A leucine on an exposed strand stands out at this site on the regulatory chain of aspartate carbamoyltransferase from Nitrososphaerota. Its backbone pairs with the first strand of a 75-residue minibinder, while its side chain meets both that strand and the binder's first helix. The structures and effects described here come from a structural model and, though plausible, have not been verified by experiment.

Target sequence: MVTRIKNGTVIDHIDGGNALHVLEALEIDGKEGDVITIALNVPSGKLKKKDIIKLENKFLEEDDTNKLAVIASSCTINIIKNFQLVEKRRVSLPDQIIRIFRCSNLACITNSEEHLESVIDVVDKDDIVLKCRYCSRLLDVNQLKYS

Starting binder: GKEDLKPVGSPVGELKVTGKKDKIKVTVFIDNNRPVTVKEAKEDYEFLEKQIPELIEYFKKIKPYEVSEETVTLN

The two are predicted to dock like this:
Amino acid sequence: MVTRIKNGTVIDHIDGGNALHVLEALEIDGKEGDVITIALNVPSGKLKKKDIIKLENKFLEEDDTNKLAVIASSCTINIIKNFQLVEKRRVSLPDQIIRIFRCSNLACITNSEEHLESVIDVVDKDDIVLKCRYCSRLLDVNQLKYS
Amino acid sequence: GKEDLKPVGSPVGELKVTGKKDKIKVTVFIDNNRPVTVKEAKEDYEFLEKQIPELIEYFKKIKPYEVSEETVTLN
């Protein structure tokens, strides 16, 4: 059990060992001065371990949630206000991922035209099949790079 | 055998990162209070030994001015 926060976000059910990956993906760096709490190796059921990240006074946006859906699909996002859970989101893949990741095809027009944003279609949410809308290349979720 | 004795607790690590504009304090807590086998305790300790330094290094790279670290063991 992790200490309650008054306001902010609790990212729960991070597969154990992935807290650093989540921090990097969300670019959480401590520069804002608000407290960050990272709980490691927390029991989560009979045979599982999880990590938990608490962000005091920080409320995650939709783009952040979509990043987590790709990199940490098992996690849940809990929004806390006045020590109360006001929203709980299970992270899920959207139908399209816009601008967050660049297409891995260097010849894709979205990598050369400054005014174009990448658009990655989620063809299969269960098997995580991703396709660039512009060049139609299938993309490997494990090799995506941030724009 | 003695290697199967049930030890006191397993490590649960917690990093609390607090700070202001130009400096960050990282406080590390380890909770040994869960009953586990010796094998499980070893695995949990090895996990924490790997993960905690990597997390501290992450914050050091972002805030090079001042980072402090402390380790506190909880019972």

The leucine is target L40. Beside its strand lie a hydrophobic patch around target L20 and L23 and a loop carrying target D29 and K31. Every edit is to the binder, and each mutant is compared with the parent sequence, the best design so far, which it replaces only if it improves on it.

## Mutant 1: D44Q+F47T

With D44Q+F47T, predicted affinity decreases sharply. Binder D44 forms a salt bridge with target K49 and a hydrogen bond with target N41, whereas neutral glutamine merely rests against them. Threonine barely reaches target G17, giving up the phenyl ring's cover of target G16, G17 and N41. Either loss could be responsible.

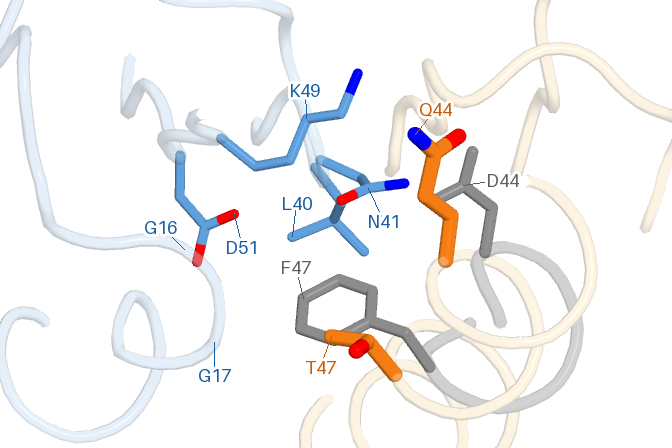
D44Q+F47T near target G16, G17, N41 and K49, with old side chains gray, new ones orange and target residues blue. In every panel, a dashed line is a polar contact in that particular model; only those that persist from model to model count as bonds in the text.

## Mutant 2: V17P+I24Q

V17P+I24Q is predicted to be very harmful. Binder V17 pairs its backbone with target I36, and binder I24 grazes target D29, but the mutant has no reliable binding mode. Proline lacks an amide hydrogen and fits strands poorly, so it may disrupt the pairing.

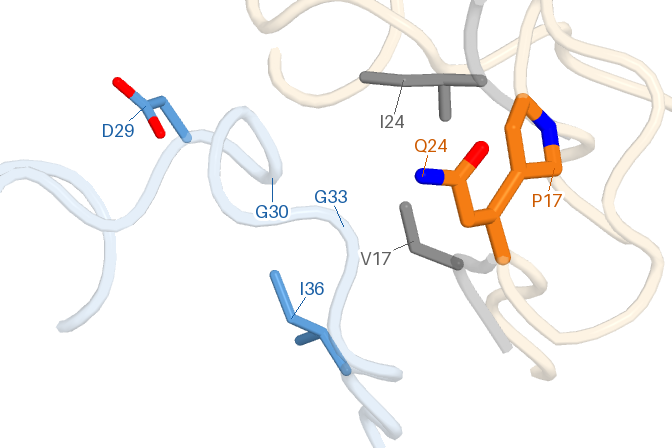
V17P+I24Q overlaid on the parent's pose, near target D29, G33 and I36.

## Mutant 3: S10E+V17I

S10E+V17I brings a large decrease in predicted affinity. Binder S10 only brushes target K49, and glutamate finds no lasting partner despite its complementary charge. Isoleucine loses valine's backbone bond to target I36. The contacts do not explain why so conservative a replacement would do this.

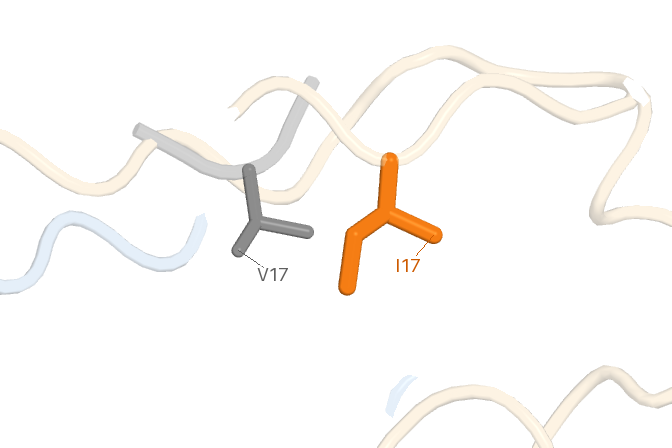
V17I, with the parent binder overlaid on the new pose and no target residue near enough to draw.

## Mutant 4: V17Q+I24K

For V17Q+I24K, predicted affinity decreases steeply. The model cannot place this binder with confidence, leaving no clear successor to the pairing with target I36 or the light touch on target D29. Polar replacements for two hydrophobic strand residues may unsettle the binder's own sheet.

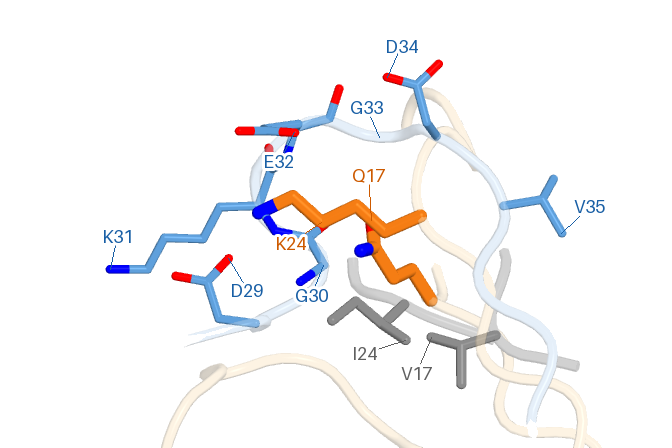
V17Q+I24K overlaid on the parent's pose, beside target residues D29 to V35.

## Mutant 5: P11R+K63L

The pair P11R+K63L is predicted to be harmful. Arginine keeps proline's backbone bond to target N41, and leucine, in a binder loop, adds target D29 to lysine's contact with target K31. However, binder L15 stops packing on target L40, and a hydrocarbon side chain may be a poor match for two charged neighbors.

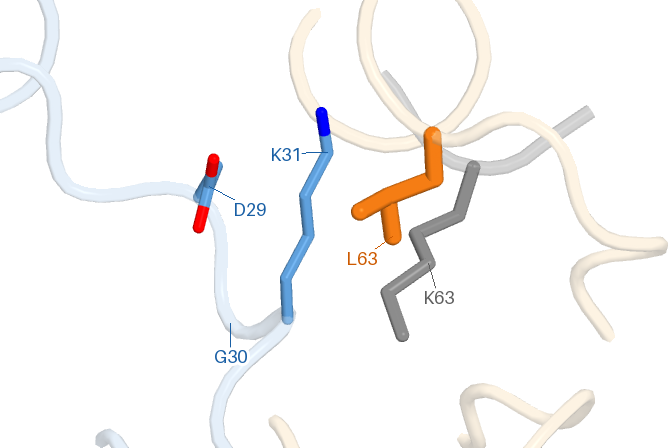
K63L beside target D29, G30 and K31.

## Mutant 6: L15R+L48F

Predicted affinity decreases greatly with L15R+L48F. Both parent leucines pack on target L40, one from the strand and one from the helix, and binder L15 also pairs with target I38. No dependable pose remains, perhaps because a charge and a bulky ring are hard to accommodate in this hydrophobic cluster.

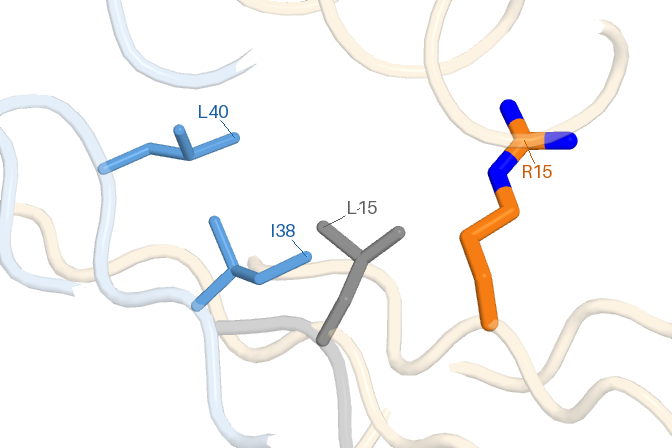
L15R overlaid on the parent's pose, near target I38 and L40.

## Mutant 7: E14W+D44E

E14W+D44E is predicted to be harmful. Tryptophan extends the contact at binder position 14 from target T37 to V2 and A39. The longer acid at position 44, however, loses its bonds to target N41 and K49. The binder shifts, and its backbone bonds to target L40 and N41 break, which probably outweighs the added packing.

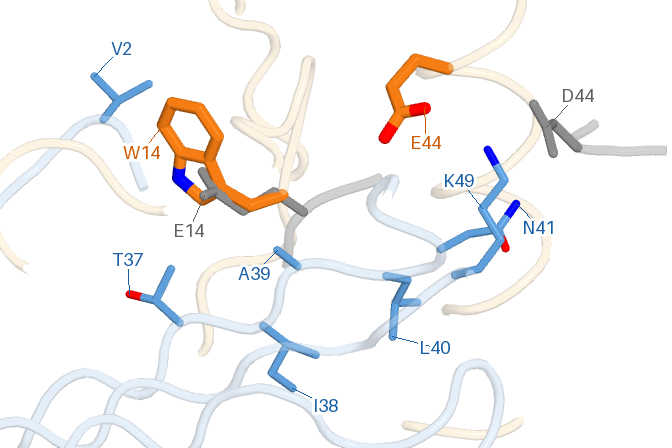
E14W+D44E among target V2, T37, A39, L40, N41 and K49.

## Mutant 8: L48Q+K63M

With L48Q+K63M, predicted affinity decreases. Methionine preserves lysine's packing on target K31, but glutamine only skims target L40 and N41, where leucine lay firmly against L40. Weaker hydrophobic contact from the helix is a plausible cause.

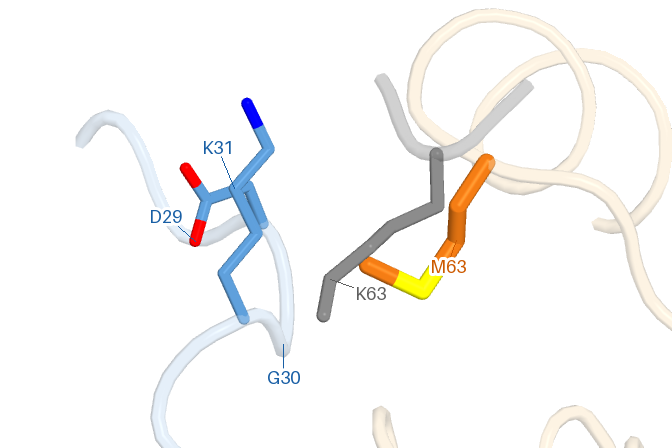
K63M next to target D29, G30 and K31.

## Mutant 9: E14K+I24A

The model predicts E14K+I24A to be harmful. Lysine gives up glutamate's packing on target T37 for faint contacts with target M1 and I38. Alanine no longer reaches target D29, and its small size may also leave the binder's sheet less well supported.

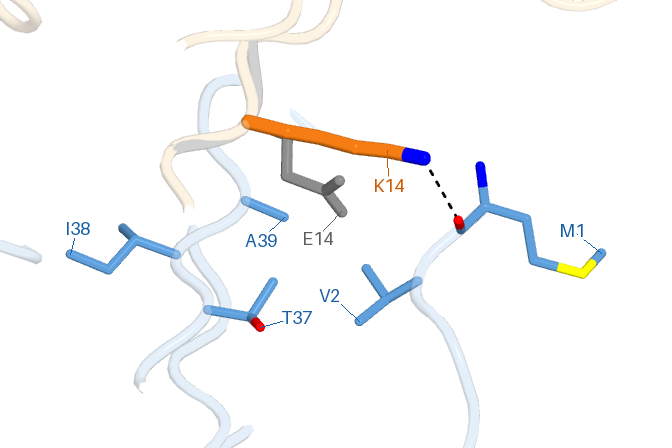
E14K near target M1, T37 and I38.

## Mutant 10: V17N+I52R

A large decrease in predicted affinity follows V17N+I52R. In the parent sequence, V17 pairs with target I36 and I52 lightly touches target L40, while the mutant cannot be docked convincingly. Asparagine is a weak strand former, and arginine brings charge to a hydrophobic surface, so either could be at fault.

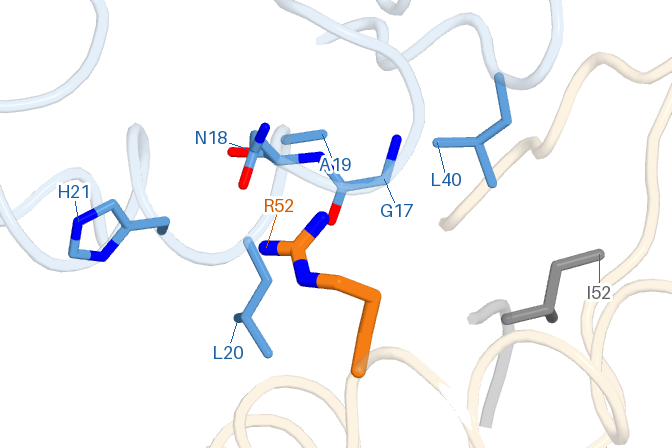
I52R overlaid on the parent's pose, near target G17, L20 and L40.

## Mutant 11: G13A+Q51N

With G13A+Q51N, predicted affinity increases. Alanine retains glycine's backbone pairing with target L40 and may steady the strand by restricting its flexibility. On the helix, asparagine trades glutamine's packing on target G17 for light contact with G17 and L40. The contacts offer no clear reason for the gain. This mutant becomes the parent sequence.

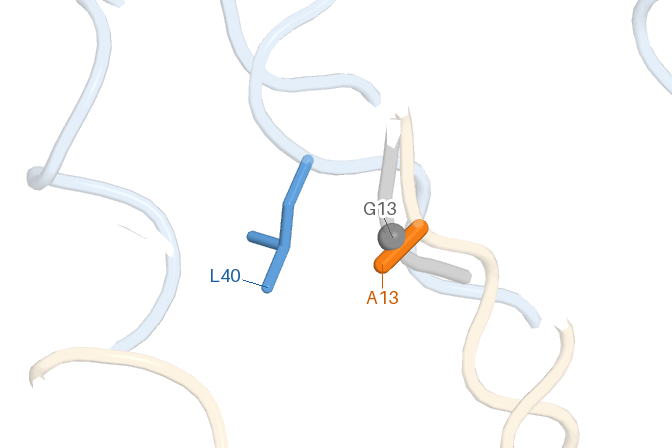
G13A beside target L40.

## Mutant 12: K21R+I52N

K21R+I52N is predicted to be strongly harmful. Binder K21 makes a loop backbone bond with target K31, and I52 lies at the edge of target L40, but the mutant's placement is uncertain. Since arginine preserves the charge, the polar residue at position 52 seems the likelier cause.

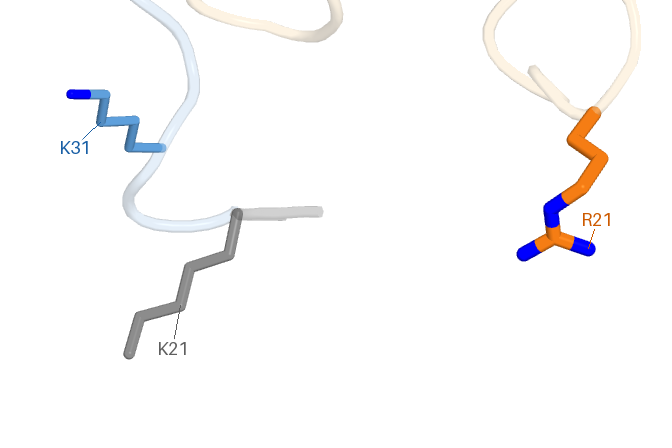
K21R overlaid on the parent's pose, near target K31.

## Mutant 13: G1M+A13W

G1M+A13W is predicted to be helpful. Binder position 1 has no steady target contact as either residue. Tryptophan keeps the backbone pairing with target L40 and also packs against it, while binder L15 loses that contact. Binder K20 gains a backbone bond to target G33. Covering the leucine with a broad ring plausibly explains the gain, although the edits are not tested separately. Both pass into the parent sequence.

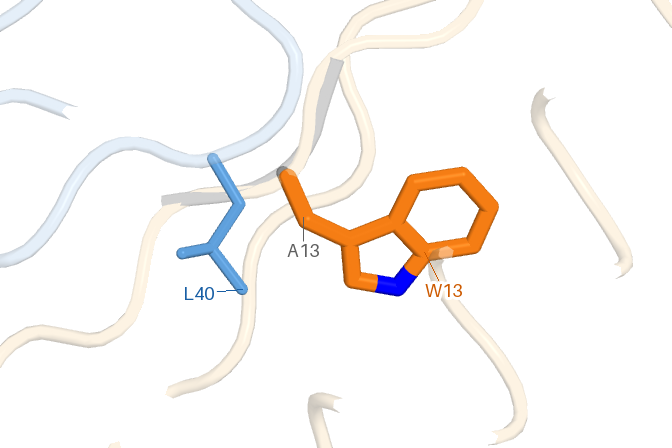
A13W beside target L40.

## Mutant 14: R34W+L48N

Under R34W+L48N, predicted affinity decreases markedly. Binder R34 packs on target P43 from a loop, and L48 on target L40 and N41. The mutant yields no trustworthy pose. As with glutamine earlier, an amide at position 48 may be a poor substitute for leucine, though tryptophan could contribute.

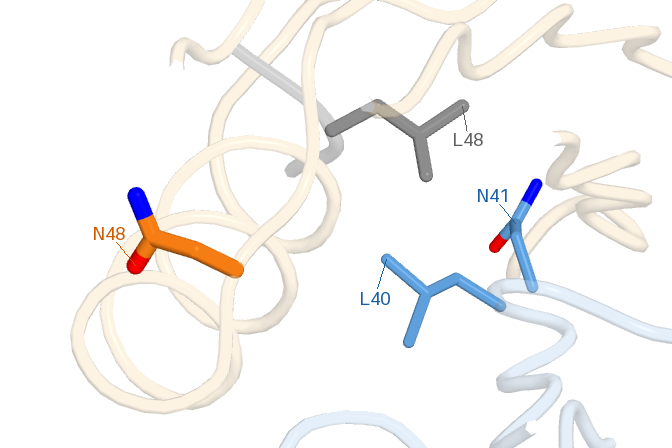
L48N overlaid on the parent's pose, near target L40 and N41.

## Mutant 15: E14A+Y58H

E14A+Y58H is predicted to be very harmful. Binder Y58 packs on target L20, L23, E24, I28 and D29 and hydrogen-bonds to the backbones of L23 and I28. The shorter histidine keeps the bond to I28 but loses that to L23, along with packing on I28 and D29, suggesting that tyrosine's reach matters. Alanine also loses target T37, and binder W13 no longer packs on target L40.

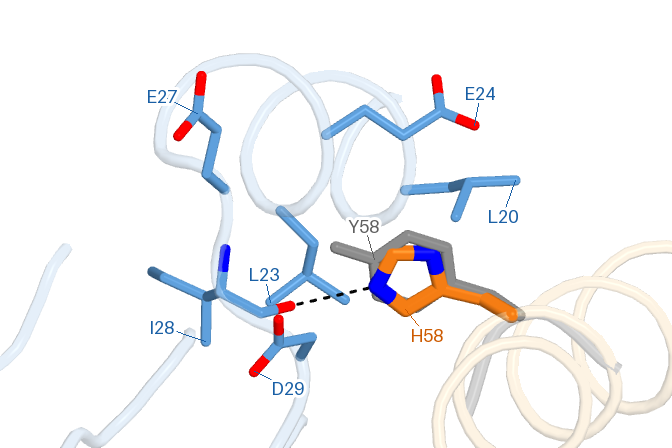
Y58H among target L20, L23, E24, I28 and D29.

## Mutant 16: V12N+G19V

Predicted affinity decreases with V12N+G19V. Asparagine gives up valine's packing on target V42. Binder position 19, previously grazing target G30 and G33, now pairs with target I36, and binder L15 replaces W13 opposite target L40. The strand appears to slip by two residues, sacrificing the tryptophan's packing.

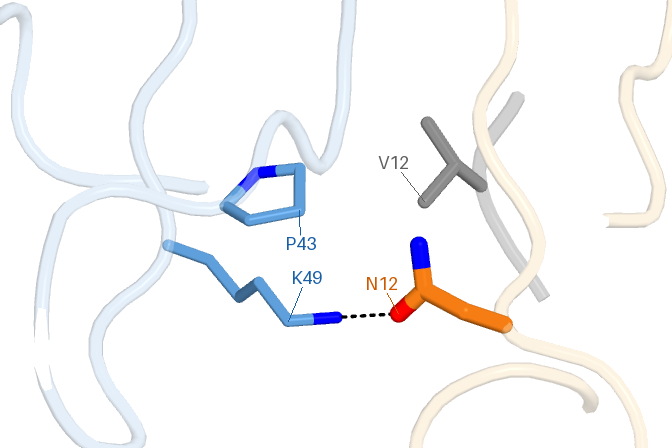
V12N near target P43 and K49, with the parent binder overlaid on the new pose.

## Mutant 17: W13A+I62A

The double truncation W13A+I62A is predicted to be harmful. Position 13 keeps its backbone bond to target L40 but loses its side-chain packing, a contact that binder L15 resumes. Position 62 retains target D29 but loses K31. The result fits a benefit from tryptophan without isolating it.

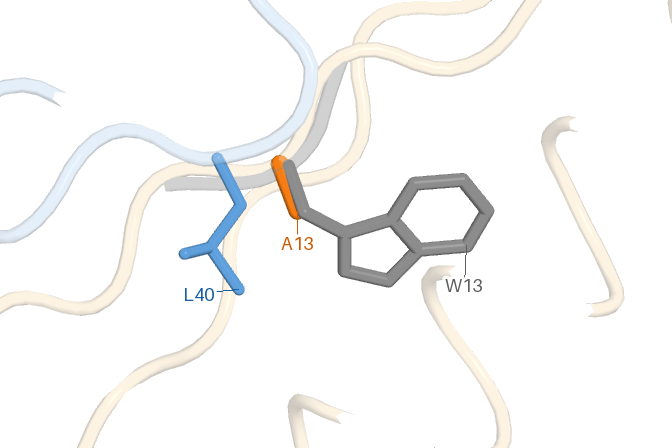
W13A beside target L40.

## Mutant 18: V12N+N51K

For V12N+N51K, predicted affinity decreases. Lysine improves on asparagine's faint contact, packing on target G17 and bonding to its backbone. Yet position 12 loses target V42, and binder W13 comes off the side chain of target L40. Both mutants carrying V12N show these losses, suggesting that valine helps seat the strand.

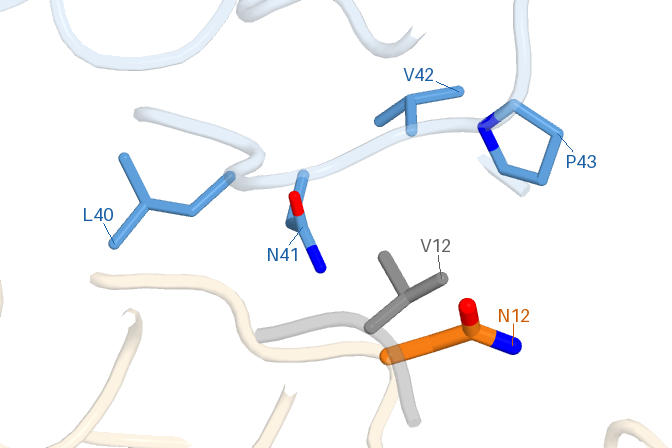
V12N near target L40, N41, V42 and P43.

## Mutant 19: L15I+L48E

L15I+L48E is predicted to be severely harmful. Isoleucine maintains the backbone pairing with target I38, but glutamate loses leucine's contacts with target L40 and N41. A carboxylate is costly to bury against a leucine, making position 48 the more probable source.

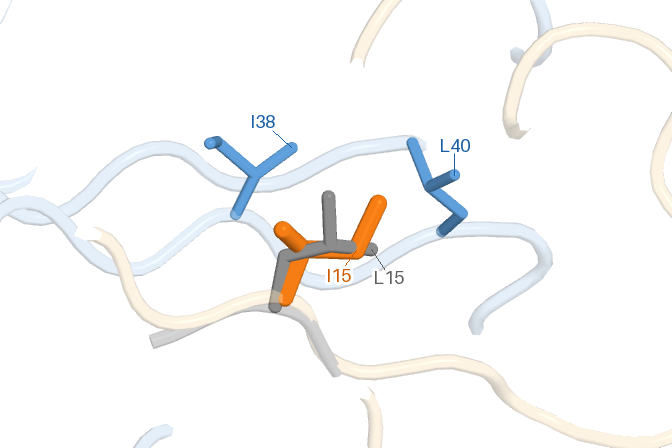
L15I near target I38 and L40.

## The resulting design

The best design overall is mutant 13, which differs from the start by G1M+G13W+Q51N. Its predicted affinity is much higher, and its interface is modelled with confidence.

Final binder: MKEDLKPVGSPVWELKVTGKKDKIKVTVFIDNNRPVTVKEAKEDYEFLEKNIPELIEYFKKIKPYEVSEETVTLN

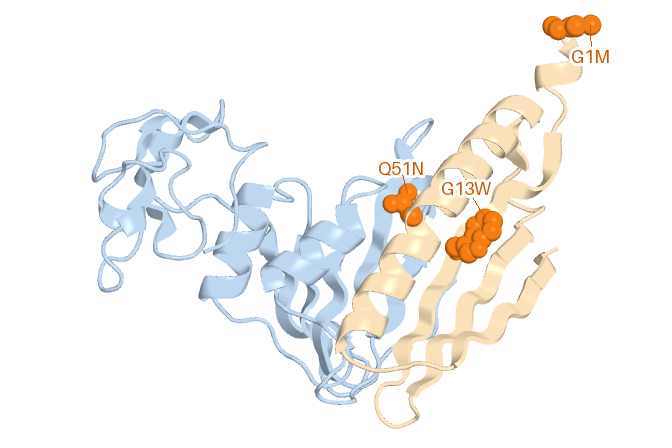
The final complex, with the target pale blue, the binder pale orange and side chains that differ from the start as orange spheres.

The predictions favor a binder strand that pairs in register, with positions 13, 15 and 17 opposite target L40, I38 and I36. They favor tryptophan at 13 to cover target L40, valine at 12 against target V42, and valine at 17, where even isoleucine appears only in a much poorer mutant. Along the helix, they favor L48, I52 and L55 around target L40, a flat aromatic ring at 47 over target G16 and G17, and Y58 and F59 near target L23, with tyrosine also bonding to the target backbone. A short acid at 44 suits target N41 and K49.

Because every mutant carries two edits, these preferences remain inferences. The changes they argue against are polar or charged residues at binder positions 48 and 52, replacements for V17 or D44, shorter side chains at 58, and new contacts gained at the expense of the strand's pairing.